Reading a Designed Interface on Phenylalanine–tRNA Ligase

The target is the alpha subunit of phenylalanine–tRNA ligase from Desulfovibrionaceae, possibly just one domain of it. This enzyme attaches phenylalanine to its matching tRNA. The site combines a strand of alternating histidines and greasy residues with an acidic, aromatic helix and a patch of positive charge. The binder is a 78-residue miniprotein with three strands and a helix.

Target sequence: MDNVKVQLENGDILEFSGELLSTASREVDHDARRSTVFEYRLFRRVDGEYLLVLDSYEKVRVRHFHLHFTALSDVQDYVSHDKGNEPLVRELFGAFHPGDDTEG

Starting design: RRLPEGVVRPIAAIAFDAGGRRYRAELLRVREDPARPERERVYLVLEDANGRVEIEVPPDEPLEDVLERAVAELLRQQ

Computed backbone of the complex, before any changes:
């Protein structure tokens, strides 16, 4: 367990004890001139809850979100509700399965 | 009346900040047709002392955009 610091939308810092489990990123193209890059960090808090931290970047606009979940499967369900996230789901949760990027 | 009838399963309680305020919402999975689990829809319920917003989360839209729309609608109700 580590002391984790995550930036909030208002410029303050969210600080908690937990462990970073995985990271992933995705780019979504809205149209020919507009795209957004999303960066996801999945933490397990010392209290046993999961925190999904989402940072989004659209040109110079940066947004910071964090979502609390009680079960890992609910995080998977949430991320998987968007079919465009299939590669992200594999990247984010691949570290938890024997057949994935465990060795490298 | 925005939430359709069906089997409702809570996914998550969400805490987030927008416009300098802290909001709490609930993300729900709704199965209107029990024979078609692949047709489940996701709704966001945002509620405070002054109002309640129930809004579908489209499968291809980022949640933060949906959250912003929900906050704007909640504030419009006030």
């Amino acid at each position: 367990m580590d002391n984790v610091k995550v930036q909030l939308e208002n410029g303050d810092i969210l600080e908690f004890s937990g462990e970073l489990l995985s990271t992933a990123s995705r780019e979504v193209d809205h149209d020919a001139r507009r795209s957004t890059v999303f960066e996801y960090r999945l933490f397990r808090r010392v209290d046993g809850e999961y925190l999904l931290v989402l940072d989004s970047y659209e040109k110079v606009r940066v947004r910071h979100f964090h979502l609390h979940f009680t079960a890992l499967s609910d995080v998977q369900d949430y991320v998987s509700h968007d079919k465009g996230n299939e590669p992200l789901v594999r990247e984010l949760f691949g570290a938890f399965h024997p057949g994935d990027d465990t060795e490298g | 009346r925005r939430l359709p009838e069906g089997v409702v399963r809570p996914i998550a309680a969400i805490a987030f900040d927008a416009g300098g305020r802290r909001y709490r919402a609930e993300l729900l999975r709704v199965r209107e047709d029990p024979a078609r689990p692949e047709r489940e829809r996701v709704y966001l319920v945002l509620e405070d002392a002054n109002g309640r917003v129930e809004i579908e989360v489209p499968p291809d839209e980022p949640l933060e955009d949906v959250l912003e729309r929900a906050v704007a609608e909640l504030l419009r109700q006030q």

The structures and outcomes in this document are all computed, not measured: no binding has been tested in a laboratory.

The central target strand runs from His64 to Phe69, with Phe65, Leu67 and Phe69 as its greasy members. The acidic helix carries Asp74, Asp77, Tyr78 and His81. The rest of the site includes Phe38, Leu54, Ser56 and the positively charged Arg61 and Arg63.

In the starting design, the binder's Arg9 forms a salt bridge with the target's Asp74, and Arg29 forms one with Asp77. Ala12 and Ile14, in binder strand 1, pack on Phe69 and Leu67, while the binder helix places Glu64, Asp65 and Glu68 near the target's Arg63. All mutations are in the binder, and each variant is compared with the best design so far.

1. What happens when Phe16 to Leu, in strand 1, is combined with Glu61 to Pro, in the loop before the helix? The variant ranks lower, so the starting design remains the best design so far. Phe16 has no lasting contact with the target, and Glu61 only brushes the target's Asp82. With both mutations, the model finds no placement it can trust. The original contacts do not explain the drop, and the two mutations cannot be separated.

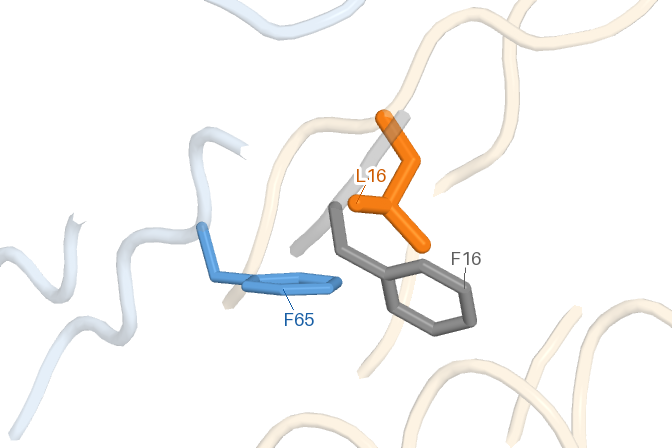
Phe16 to Leu near the target's Phe65, with the old side chain gray, the new one orange and the target's residue blue. These views use one predicted model apiece and draw its polar contacts as dashes; the discussion ignores those that don't recur across predictions.

2. How does the same strand position respond to a long, charged side chain, Phe16 to Arg? This single mutation is predicted to impair binding, and the starting design is kept. Phe16 had no steady target partner to lose, yet the variant's predicted position on the target is unreliable. Arginine swaps an aromatic ring for a positive charge, but the contacts do not show why that should matter here.

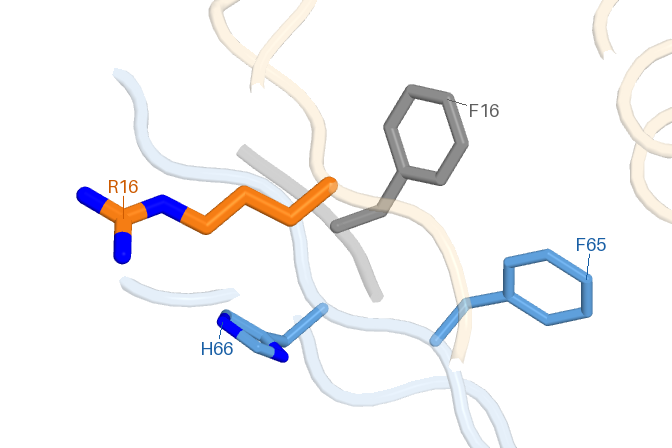
Phe16 to Arg, drawn with the target's Phe65 and His66.

3. Can charge be added at two edge positions, with Ala15 to Glu in strand 1 and Asp60 to Lys in the loop before the helix? The variant ranks about level, and the starting design stays in place. Ala15 lightly touches the target's His66 and His68; Glu15 only grazes His66. Residue 60 stays at the fringe of Asp82 with either side chain. Elsewhere, the binder's Asp17 gains packing against Asn10, while Leu63 loses its packing against Tyr78. Such light contacts probably leave little for either mutation to change.

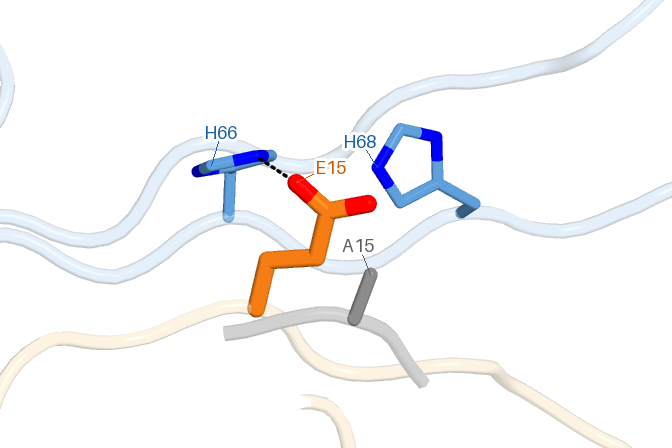
Ala15 to Glu, drawn with the target's His66 and His68.

4. Do two glycines matter in the loop between strands 2 and 3, where Pro37 to Gly joins Arg39 to Gly? Predicted binding is essentially unchanged, and the starting design carries on. Neither original residue has a lasting contact with the target, and neither glycine gains one. The likely reason is simply that these two positions sit away from the interface.

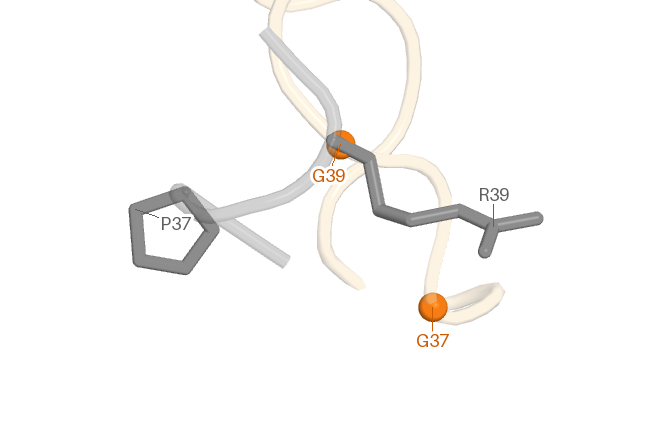
Pro37 to Gly and Arg39 to Gly, with the old binder laid onto the new pose and no target residue close enough to be drawn.

5. What if position 15 becomes aromatic, Ala15 to Phe, while Pro58 to Glu changes the loop after strand 3? The variant ranks about the same, so the starting design is retained. Phe15 packs against the target's His66 and His68 and pairs with His66 backbone to backbone. Glu58, like Pro58, only skims His81. The whole pose shifts: the binder's Phe16 reaches Phe65, Asp17 packs on Glu9 and Arg22 forms a salt bridge with Asp12, but Pro62 leaves Phe38. The gains and the loss may roughly cancel.

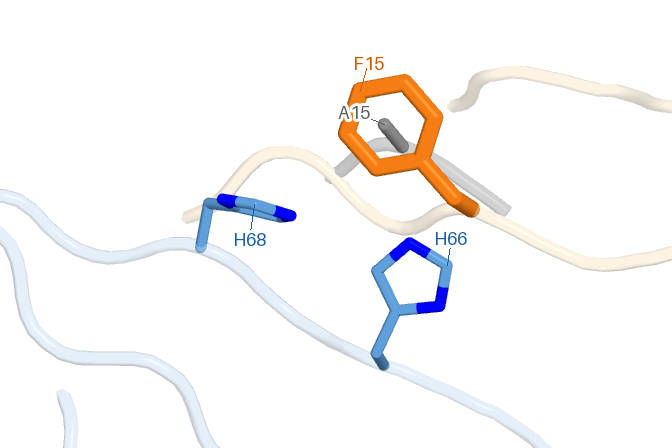
Ala15 to Phe, drawn with the target's His66 and His68.

6. Are two greasy side chains of equal size interchangeable in strand 2, as in Leu27 to Ile? The variant ranks lower, and the starting design remains the reference. Leu27 packs against the target's Tyr78, whereas the isoleucine variant gives no dependable pose. Size and polarity are nearly identical, so the difference may lie in side-chain shape, though the contacts cannot confirm it.

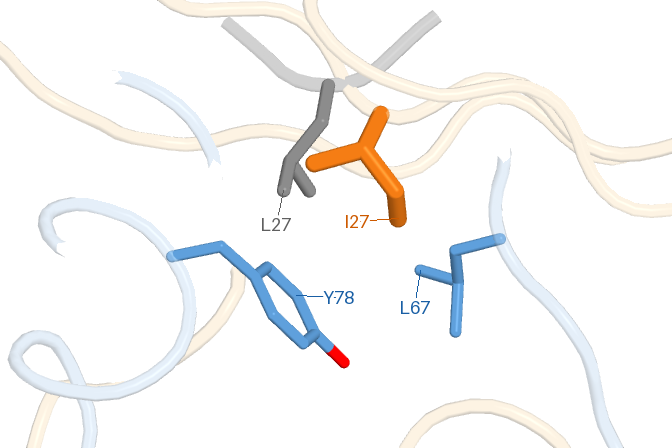
Leu27 to Ile, drawn with the target's Leu67 and Tyr78.

7. What do Ile11 to Asn, in strand 1, and Glu64 to Asp, in the helix, do together? The pair is predicted to destabilize the complex, so neither mutation is carried forward. Ile11 packs on the target's Asp74. Glu64 hydrogen-bonds to Ser56, forms a salt bridge with Arg63 and packs against Arg63 and Phe65. The variant has no reliable pose in which to look for these contacts. Aspartate keeps the negative charge but is shorter, so it may fill this spot less well; the share due to Asn11 is unknown.

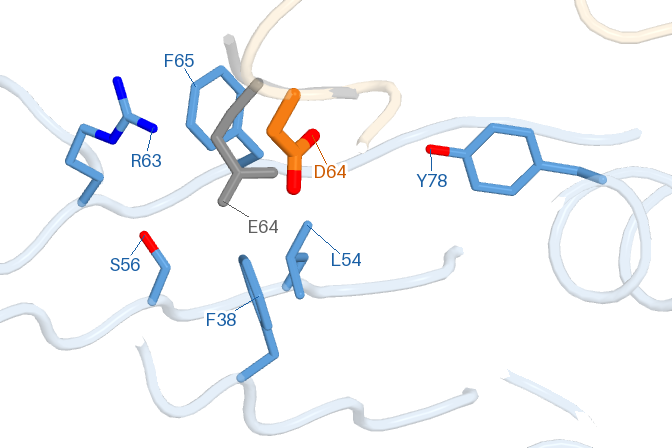
Glu64 to Asp, with the variant laid onto the earlier design's pose beside the target's Phe38, Leu54, Ser56, Arg63, Phe65 and Tyr78.

8. How does the design respond to Phe16 to Val in strand 1 with Glu64 to Asn in the helix? The variant ranks lower, leaving the starting design as the best design so far. Phe16 has no steady contact to give up, while Glu64 has its bonds to the target's Ser56 and Arg63 and its packing on Phe65. The model cannot place the double variant with confidence. Asparagine lacks the charge that pairs with Arg63, which may contribute, but so may Val16.

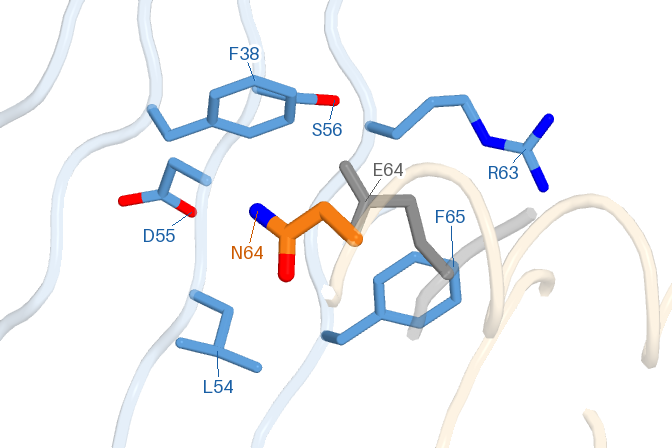
Glu64 to Asn, drawn with the target's Phe38, Leu54, Asp55, Ser56, Arg63 and Phe65.

9. What follows from Ala13 to Glu in strand 1 and Glu68 to Asn in the helix? Predicted binding is impaired, and the starting design is kept. Ala13 lightly touches the target's His68, while Glu68 forms a salt bridge with Arg63. No trustworthy pose emerges for the variant. Asparagine has no charge to pair with Arg63, which may be part of the cause, but the effect of Glu13 is not isolated.

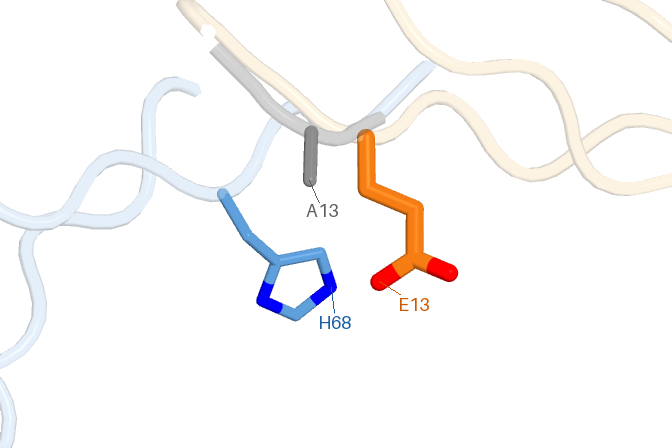
Ala13 to Glu, drawn with the target's His68.

10. What does a charged side chain do just before the helix, where Pro62 to Lys is the only mutation? The variant ranks lower, and the starting design stands. Pro62 packs against the target's Phe38; with Lys62, the predicted placement is no longer dependable. A likely reason is that a charged lysine suits an aromatic neighbor less well than nonpolar proline does.

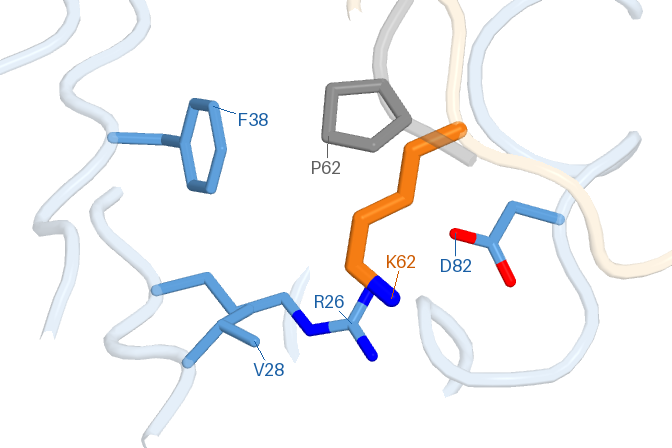
Pro62 to Lys, drawn with the target's Arg26, Val28, Phe38 and Asp82.

11. Does one extra carbon matter in Asp65 to Glu, on the helix? The variant ranks about equal, so the starting design is not replaced. Asp65 forms a salt bridge with the target's Arg63, and Glu65 has no lasting contact. The charge is the same, but the longer side chain does not recover the bridge. Its loss with so little effect suggests that this bridge contributes modestly.

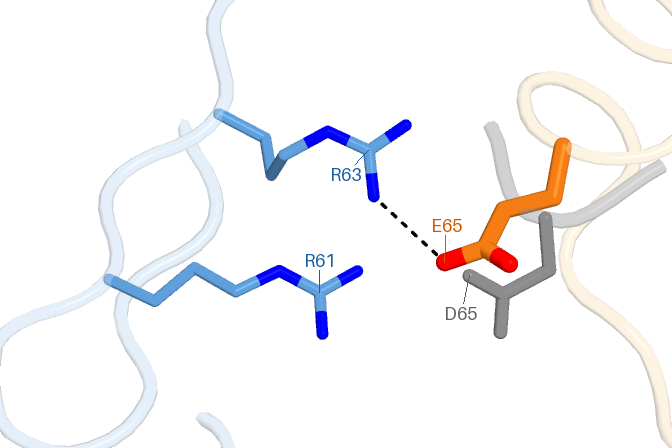
Asp65 to Glu, drawn with the target's Arg61 and Arg63.

12. What if position 16 stays greasy but gives up its ring, through Phe16 to Met alone? This mutation is predicted to destabilize the complex, and the starting design continues. Once more, Phe16 has no steady target contact, and the variant lacks a credible pose. Methionine is nonpolar like phenylalanine, so polarity is not the obvious culprit, and the contacts leave the result unexplained.

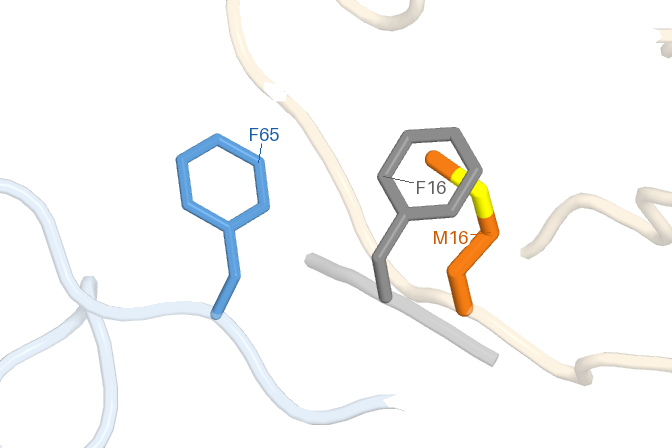
Phe16 to Met, with the variant laid onto the earlier design's pose beside the target's Phe65.

13. How do two leucines in strand 1 fare, with Ala13 to Leu and Phe16 to Leu? The variant ranks lower, and the starting design is still the best design so far. Ala13 sits lightly against the target's His68, and Phe16 makes no steady contact. The model again fails to settle on a pose. Leucine is bulkier than alanine and may crowd position 13, but Leu16 changes at the same time.

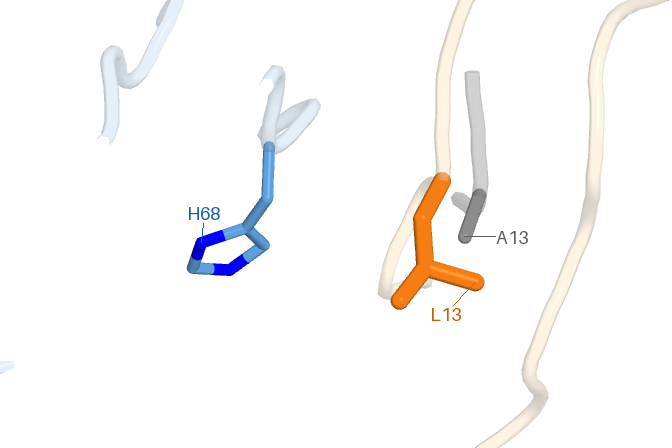
Ala13 to Leu, drawn with the target's His68.

14. What happens near the target's acidic helix when Pro10 to Arg and Ile11 to Thr are made together in strand 1? The pair is predicted to improve binding, and this variant becomes the best design so far. Neither Pro10 nor Arg10 has a steady contact. Ile11 packs on the target's Asp74, whereas Thr11 packs on Asp77; Glu64 and Leu67 of the binder also gain packing on Tyr78. Polar threonine may suit these acidic neighbors better than greasy isoleucine, though Arg10 could share the credit.

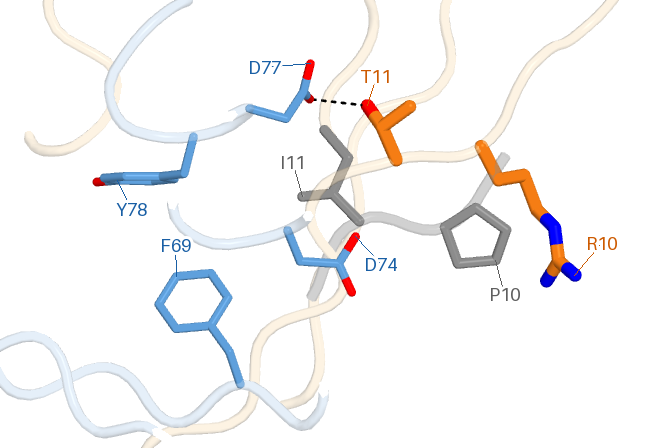
Pro10 to Arg and Ile11 to Thr, drawn with the target's Phe69, Asp74, Asp77 and Tyr78.

15. With Arg10 and Thr11 in place, what do Ala15 to Gln in strand 1 and Pro58 to Asn in the loop change? Very little: the variant ranks about the same, and the Arg10–Thr11 design is kept. Residue 15 pairs with the target's His68 backbone to backbone before and after the mutation, and residue 58 still barely meets His81. The pairing does not use the side chain, which probably explains the tolerance.

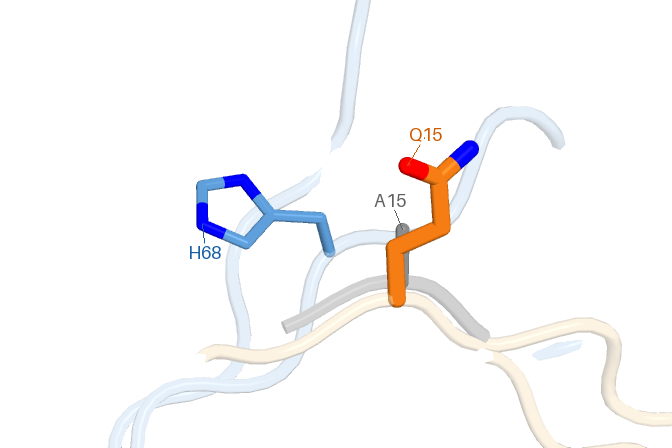
Ala15 to Gln, drawn with the target's His68.

16. How does that design respond to Phe16 to Arg in strand 1 and Glu64 to Phe in the helix? The variant ranks higher and becomes the best design so far. Phe16 packs on the target's Leu67; Arg16 instead packs on His66 and pairs with it backbone to backbone. Glu64 touches Leu54, Phe65 and Tyr78, with a hydrogen bond to Tyr78. Phe64 packs more widely, against Phe38, Leu54, Asp55, Ser56, Arg63, His64 and Phe65. The pose shifts, bringing Arg9 into a salt bridge with Asp77, while Ala12 and Ile14 lose packing. The large aromatic ring probably helps among these greasy neighbors, but neither mutation is tested alone in this design.

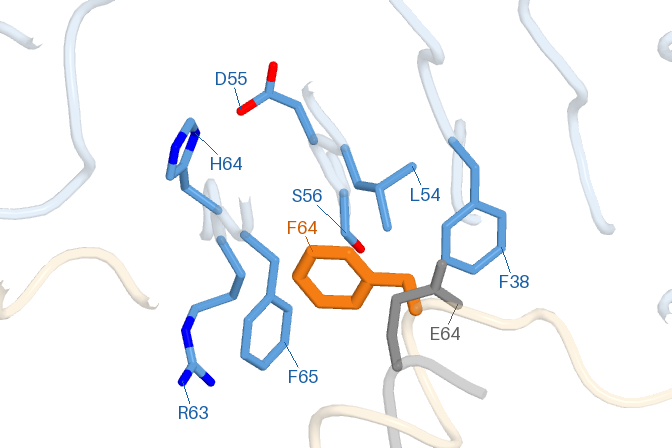
Glu64 to Phe, drawn with the target's Phe38, Leu54, Asp55, Ser56, Arg63, His64 and Phe65.

17. Can more bulk be fitted at two edges, with Ala18 to Arg in the loop after strand 1 and Pro62 to Phe just before the helix? The variant ranks lower, so the design with Arg16 and Phe64 is retained. Phe62 keeps the target's Phe38 and adds Arg26, Val28 and Asp82. Arg18 packs on Asn10 but gives up Ala18's packing on Glu9 and its backbone hydrogen bond to Asn10. The larger side chain may disturb that close fit, although the two mutations are not separated. Extra contacts at position 62 do not rescue the variant.

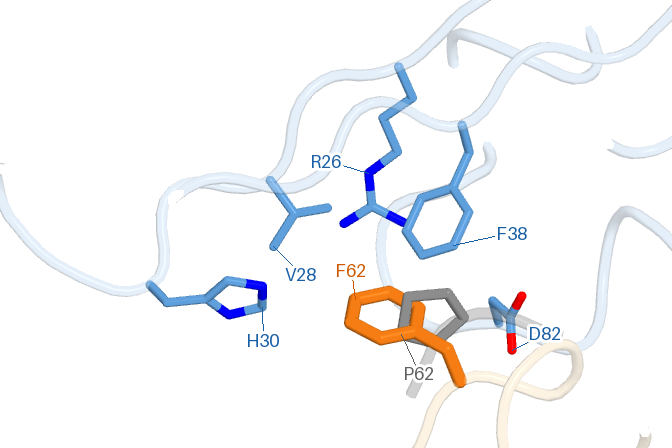
Pro62 to Phe, drawn with the target's Arg26, Val28, His30, Phe38 and Asp82.

18. What does a larger greasy side chain do in strand 2, with Ala25 to Leu as the only mutation? It is predicted to stabilize the complex, and the variant becomes the best design so far. Ala25 has a backbone hydrogen bond to the target's Tyr78; Leu25 packs on Leu67 instead. The binder's Leu63 gains a backbone hydrogen bond to Asp82, while Thr11 and Ala13 lose contacts with Tyr78. Greasy packing against Leu67 probably outweighs those losses.

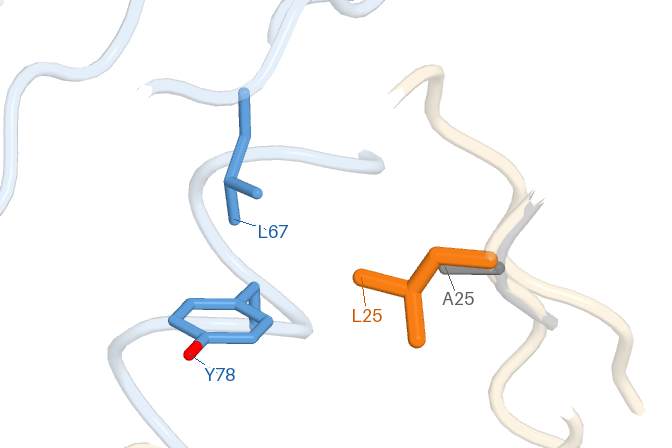
Ala25 to Leu, drawn with the target's Leu67 and Tyr78.

19. What if isoleucine replaces both Ala18, in the loop after strand 1, and Glu68, in the helix? The variant ranks far lower, and the Leu25 design is kept. Ala18 packs on the target's Glu9 and His64 and has a backbone hydrogen bond to Asn10. Glu68 forms salt bridges with Arg61 and Arg63 and packs on Arg63 and Phe65. The variant has no pose worth trusting. Isoleucine cannot supply the charge that pairs with the arginines, a likely part of the loss, though Ile18 may add to it.

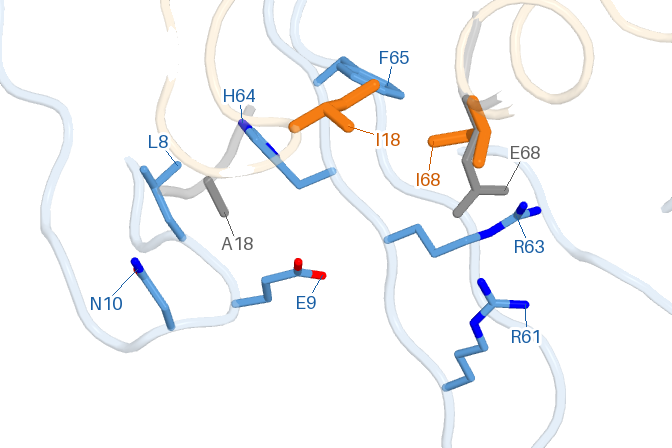
Ala18 to Ile and Glu68 to Ile, with the variant laid onto the earlier design's pose beside the target's Leu8, Glu9, Asn10, Arg61, Arg63, His64 and Phe65.

The overall best is therefore the design carrying Arg10, Thr11, Arg16, Leu25 and Phe64. It ranks far higher than the starting design, and its modelled interface is confident.

Final design: RRLPEGVVRRTAAIARDAGGRRYRLELLRVREDPARPERERVYLVLEDANGRVEIEVPPDEPLFDVLERAVAELLRQQ

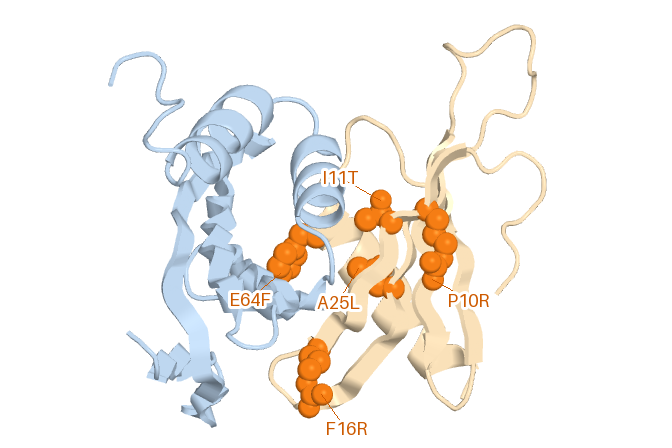
The whole final complex, with the target pale blue, the binder pale orange and the side chains that differ from the start shown as orange spheres.

What does this target want from a binder? Along its central strand, the predictions favor greasy packing. Leu25 against Leu67 has the clearest support, since it is tested alone. Phe64, set among Phe38, Leu54 and Phe65, looks favorable too, but it arrives with Arg16. Leu27 against Tyr78 and Pro62 against Phe38 are best left alone: isoleucine at 27 and lysine at 62 each rank lower by themselves.

Charge should be opposite to that of the patch it faces. Beside Asp74 and Asp77, the final design uses Arg9, which is never mutated, and polar Thr11, which arrives with Arg10. Facing Arg61 and Arg63, acidic Glu68 appears valuable, as both variants that replace it rank lower, each with a second mutation. Asp65 also faces Arg63, but glutamate there does about as well.

The predictions advise caution with larger side chains at Ala13 and Ala18, though every test there is paired with another mutation. Position 15 tolerates varied side chains. Position 16 depends on context: arginine ranks lower alone in the starting design, yet belongs to a higher-ranking pair later. A mutation is best judged in the design that will carry it.